# Editing a minibinder against an LTD domain-containing protein

A lone tryptophan sits among the loops of this site on an LTD domain-containing protein from a Deltaproteobacteria bacterium, along with a run of three prolines and several acidic side chains. The binder was a 63-residue miniprotein that faced the site with two helices.

Target sequence: MAVLAGCERAPLPLECEQIPSGAIAVTEVRGPQSGADTWGQWIEIANTTQESLGLAGLVLEIYKLDGSGRHQMVVRDHDARLDPGEYYVLGRFPPDSPPPHVDWGFEDDFSGDIYTDAVLEVRSCQQLLDRVVWRNLPSEGSLSYDGRLQPDAALNDDDANWCNDRTPSESDGGTQAGLPGTPKEANHPCE

Starting binder: NQDDDEEYDALFFLYLARLLSQLRRAGNGNGPHSQRIRRRIIRVLRKYRRHLQRRLARQRQQQ

Here is the predicted structure of the unmutated complex.
Amino acid sequence: MAVLAGCERAPLPLECEQIPSGAIAVTEVRGPQSGADTWGQWIEIANTTQESLGLAGLVLEIYKLDGSGRHQMVVRDHDARLDPGEYYVLGRFPPDSPPPHVDWGFEDDFSGDIYTDAVLEVRSCQQLLDRVVWRNLPSEGSLSYDGRLQPDAALNDDDANWCNDRTPSESDGGTQAGLPGTPKEANHPCE
Amino acid sequence: NQDDDEEYDALFFLYLARLLSQLRRAGNGNGPHSQRIRRRIIRVLRKYRRHLQRRLARQRQQQ
């Protein structure tokens, strides 16, 4: 390196918010659908705390079970916040104009299909907040954390607390737009 | 473009219809559940207005 202070600029730091481990939990994953798919592919997270959380710089990293195919989906909305007991949806859409059921579009970061067998890790400022693993992601419906349970980053590690939400749309029975899941709201009970 | 705008409109109307149905089932009271649904409806309407403003701006640029 030449002259220390006068000639070199430090890289701009990635914007990130300090979030305690367990404060964010993954609650729903809607993957590729075998039928109508107007709702698209998306991932839902919940705020498990009583504090409002800033989400700027939040990273969702997805990879296959063998560790390959790693992609980082980054929340680049510096104004993003998630209030207590609320849900935030990241979807495979353009980031600047996602549809109304999606809060942030991750398509620029990851344009492929959400993997059928995967690990998903949620981080802020490099701290792991939640990690979920799934196999055989539903092709009709969405993988959903039991809506009778409070969102929880430890309880969502138990496969018994997840189910496939196949509840039809109230407006079209799920026939034209596909099965909607519960984006931005509490999930249905896993009967 | 027009295909993307049509898809956005379809999703907006589907999601708005879902929220209105949820509000109807929750009753028109002022409890916390009903107020949460109303806030979501307001946010969706604001997003749609912003989308329409962007669409109009694109159309003016293309003329």

All structures and outcomes here were computed from models of the interface, not measured.

At the start, binder helix 1 laid L11 and L14 against target W39, and Y8, F12 and Y15 against target P100. Farther along, its R18, Q22 and R25 reached the target's glutamates E185 and E170. From helix 2, K47 hydrogen-bonded to the backbone of the proline-rich loop.

## L14N/R25M/R54K

L14N/R25M/R54K greatly underperformed the starting design in silico. Binder L14 had rested on target W39, and binder R25 had paired with target E170, while R54 made only glancing contact. The variant could not be placed reliably. Losing both a hydrophobic contact and a salt bridge was a plausible cause.

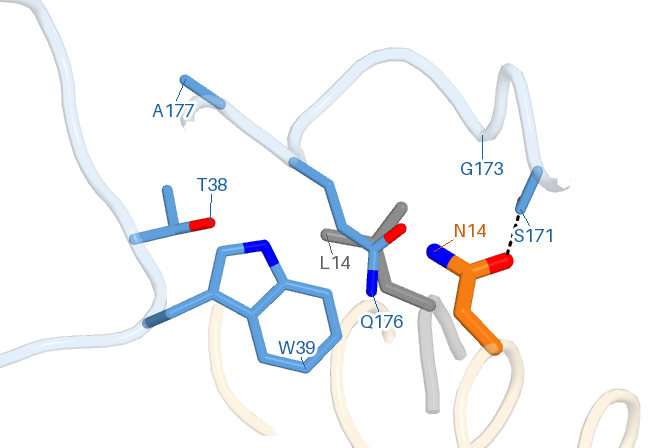
L14N near target W39, with the old side chain gray, the new one orange and target residues blue. These views use one predicted model apiece and draw its polar contacts as dashes; the description keeps to bonds found in a majority of the models.

## L14A/Y15F/A17E/R39T

This variant was less likely to bind than the start, by the model, and its position was uncertain. Alanine offered target W39 less surface, and phenylalanine removed the hydroxyl from a ring that had touched target P100, H101 and K184. Either may have mattered; binder A17 and R39 had lacked steady contacts.

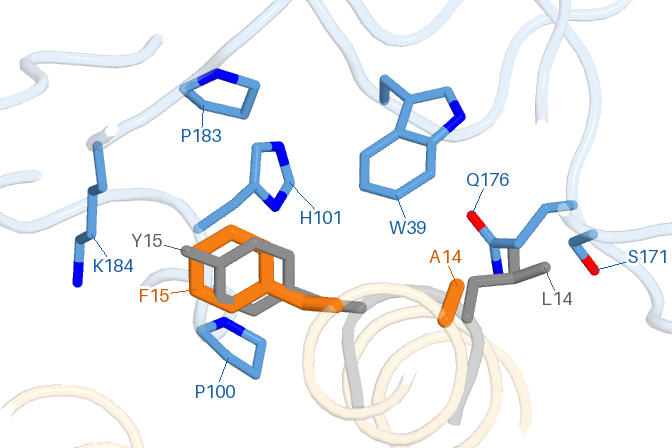
Y15F and L14A beside target W39, P100, H101 and K184.

## A10F/L14V/R40E

A10F/L14V/R40E was predicted to stabilize the complex and became the best design so far. Binder F10 reached target A177, which alanine had not, and V14 preserved the contact with target W39. On helix 2, R40E gave up a salt bridge to target E86 and a hydrogen bond to the K184 backbone, but binder R39 took over the bridge. Added nonpolar contact may have helped, though no edit was tested alone. All three were carried forward.

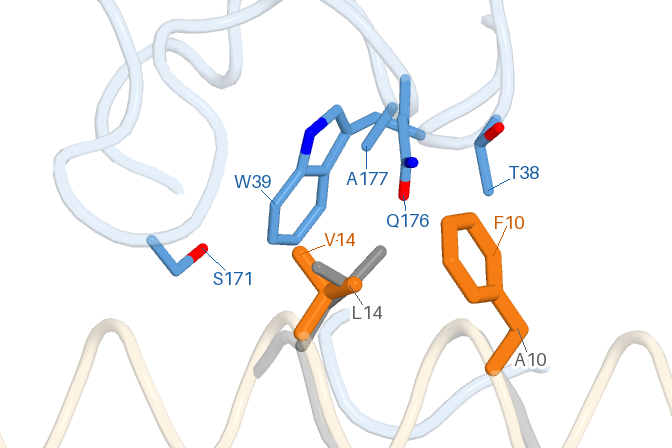
L14V and A10F with target T38, W39 and A177.

## L11F/F12L/E40K/R54P

These edits were predicted to be severely damaging. Binder L11 had nestled against target T38, W39 and P99, and F12 against target P100, while R54 had bonded to the backbone of target D96. No dependable pose emerged. Reshaped packing could have been responsible, as could a proline disrupting helix 2.

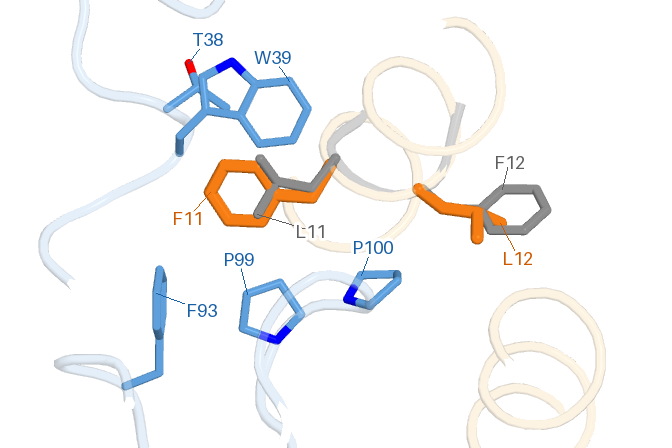
L11F and F12L laid onto the earlier design's pose, near target W39, P99 and P100.

## F10H/R25I/K47E

By the model, F10H/R25I/K47E made binding far less likely. Binder K47 had donated hydrogen bonds to the backbone of target P98, P99 and V102. Glutamate cannot do that, which may explain why the binder found no clear position, although the ring on target A177 also became more polar.

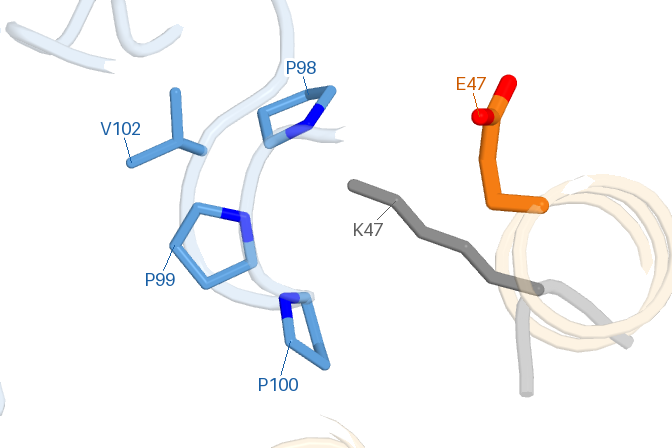
K47E beside target P98, P99, P100 and V102.

## L11E/Y15E/R18M

Strong destabilization was predicted for this variant, which had no trustworthy pose. It put negative charges where binder L11 and Y15 had covered the target's tryptophan and prolines, and burying charge is costly. Methionine also could not reproduce R18's salt bridge to target E185 or its hydrogen bond to the G181 backbone.

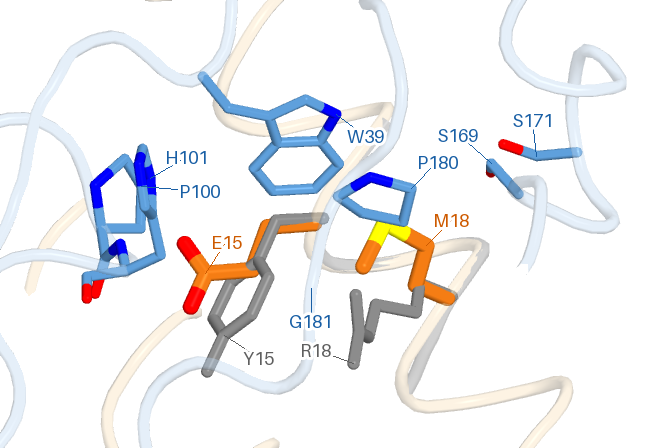
R18M and Y15E superimposed on the earlier design's pose, near target P100, H101 and G181.

## L11S/F12L/R25N

L11S/F12L/R25N underperformed the best design so far by a wide margin in silico. The model could not settle on an arrangement. Serine was probably too small and polar to replace leucine against target W39, but the binder also lost an aromatic ring on target P100 and a positive charge near E170.

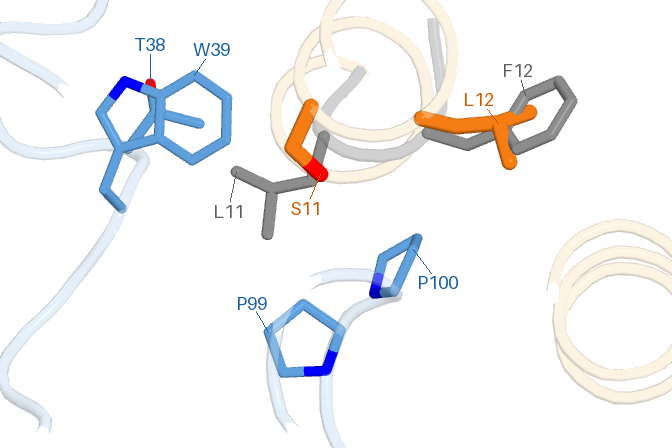
L11S and F12L with target T38, W39, P99 and P100.

## A17R/S21E/K47E

This combination was also much less likely to bind, by the model, and gave no reliable pose. Binder A17 and S21 had made no steady contacts, so suspicion again fell on losing K47's backbone hydrogen bonds. A new glutamate at position 21, close to an acidic surface, may have added repulsion.

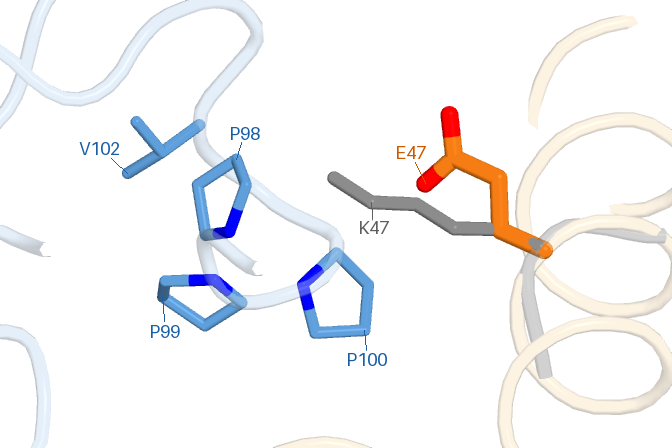
K47E laid onto the earlier design's pose, beside target P98, P99, P100 and V102.

## Y8F/L11F/R36Y/R54N

Y8F/L11F/R36Y/R54N was predicted to be damaging. Binder F11 extended its packing to target P100 and H101, and binder Y36 engaged target E86 and K184. However, binder positions 8, 12 and 54 lost their contacts with target P99, P100 and D96, respectively, and binder E40 approached the like charge of target D103. These costs apparently outweighed the new packing.

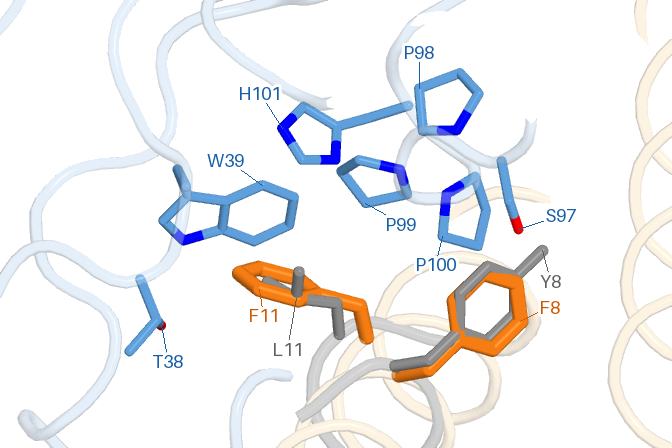
L11F and Y8F against target W39, P99, P100 and H101.

## F13R/S21R/Q22R/K47R

The four arginines greatly outperformed the best design so far in silico and were all kept. Binder R21 formed a new salt bridge with target E170, and R22 replaced glutamine's hydrogen bond to target E185 with a salt bridge and packing. Binder R13 made no steady contact, while R47 retained only the backbone bond to target V102. Better charge pairing with the acidic loops was the likeliest explanation, though individual contributions were not separated.

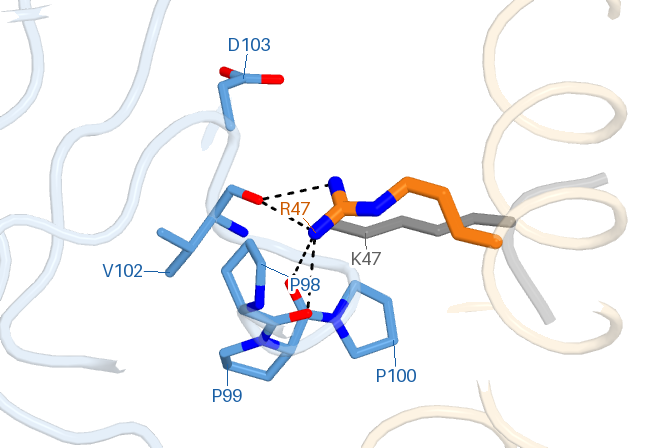
K47R near target P100, V102 and D103.

## E6R/G31S/H33E

E6R/G31S/H33E was predicted to be advantageous and became the best design so far. None of these positions touched the target steadily, before or after, so their own contacts did not explain the gain. Elsewhere, binder Y8 gained a hydrogen bond to the backbone of target P98, binder R36 packed against target G85, and binder R43 paired with target E86.

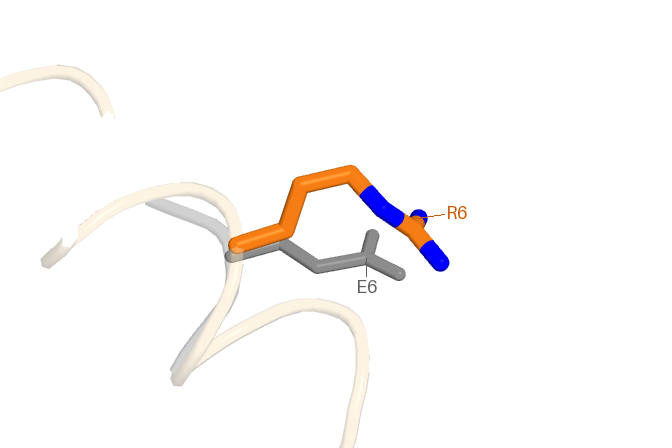
E6R, with no target residue close enough to be drawn.

## Y8L/R18S/R54T

These edits were predicted to destabilize the complex sharply. Binder L8 still touched target P99 but lacked tyrosine's bond to P98 and its contact with P100. Binder S18 lost both of arginine's links, to target G181 and E185. Since R54 had only grazed the target, the two helix 1 edits were the likelier causes.

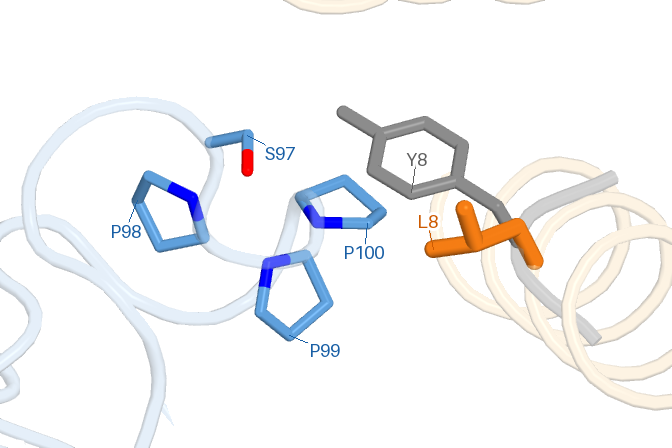
Y8L beside target S97, P98, P99 and P100.

## E7R/R36K/R54M

In silico, E7R/R36K/R54M underperformed. Binder R7 gained a backbone hydrogen bond to target T38 and contact with F93, and binder M54 settled against target D96 and S97. Yet position 36 lost target G85, and the binder's R21 and R43 lost their salt bridges to target E170 and E86. Local gains may have come at the expense of charge pairs elsewhere.

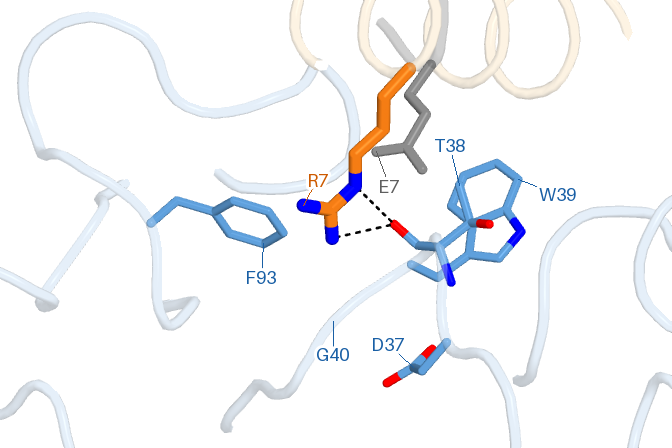
E7R near target D37, T38 and F93.

## F10Y/L11Y/R22W

The model rated this variant far less likely to bind and could not place it with confidence. Tyrosines brought hydroxyls to positions that had packed against target A177, T38 and W39, with extra bulk at binder position 11. Tryptophan could not keep R22's salt bridge to target E185. Any of these could have contributed.

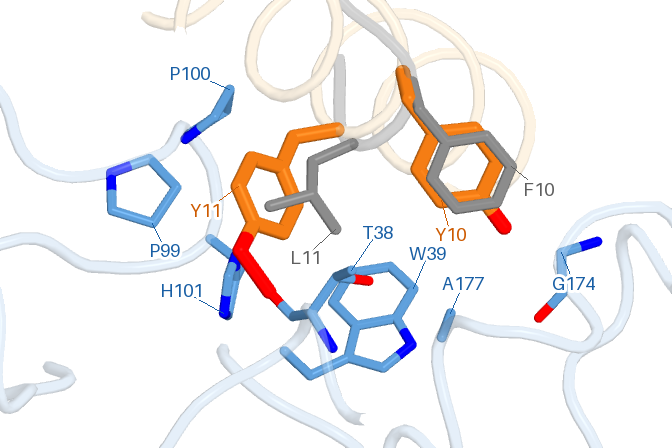
L11Y and F10Y with target T38, W39 and A177.

## F10M/L11A/R18H

F10M/L11A/R18H was predicted to be highly damaging. Binder M10 touched target T38 instead of A177, and A11 kept only target W39. Binder H18 touched target L179 and hydrogen-bonded to E185, probably a poor exchange for arginine's salt bridge and backbone bond. Helix 2 gained polar contacts, but binder Y8 and R21 lost their links to target P98 and E170.

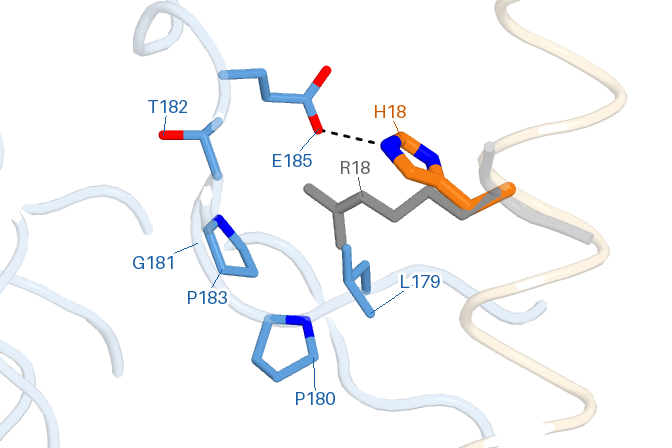
R18H among target L179, G181 and E185.

## F12L/V14N/R18K/E40W

This set heavily underperformed in silico, leaving no credible pose. Asparagine again put a polar group where the binder had met target W39. Lysine kept position 18's charge but perhaps not its hydrogen-bond geometry, and E40W removed the binder's salt bridge to target K184.

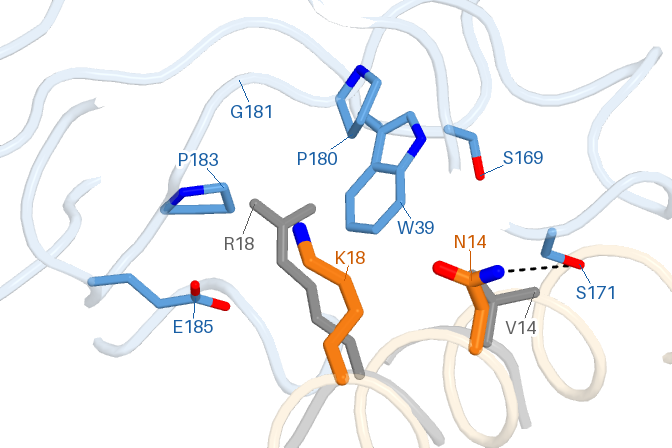
R18K and V14N near target W39, G181 and E185.

## The final design

The overall best combined A10F/L14V/R40E, F13R/S21R/Q22R/K47R and E6R/G31S/H33E. It far outperformed the start in silico, with a confidently predicted interface.

Final sequence: NQDDDREYDFLFRVYLARLLRRLRRAGNGNSPESQRIRREIIRVLRRYRRHLQRRLARQRQQQ

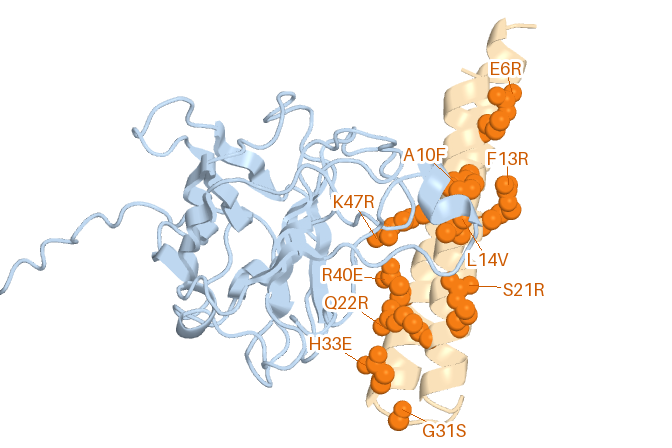
The final complex, with the target pale blue, the binder pale orange and side chains that differ from the start as orange spheres.

## What this target wants

The predictions favored a nonpolar face on binder helix 1: aliphatic L11 and V14 on target W39, F10 on target A177, and tyrosines 8 and 15 on the proline-rich loop.

Around that face, they favored arginines. Binder R18 and R22 paired with target E185, binder R21 and R25 with target E170, and binder R39 and R43 with target E86. Position 47 suited a positive hydrogen-bond donor, and its arginine ultimately engaged the backbone of target P100 and V102 and the charge of D103.

The predictions argued against small or polar residues at binder position 11, asparagine at 14, glutamate at 47, and replacing R18 or R25. Variants with an aromatic ring at 11 or leucine at 12 also fell behind. Because edits always came in groups, these preferences are inferences from recurring patterns.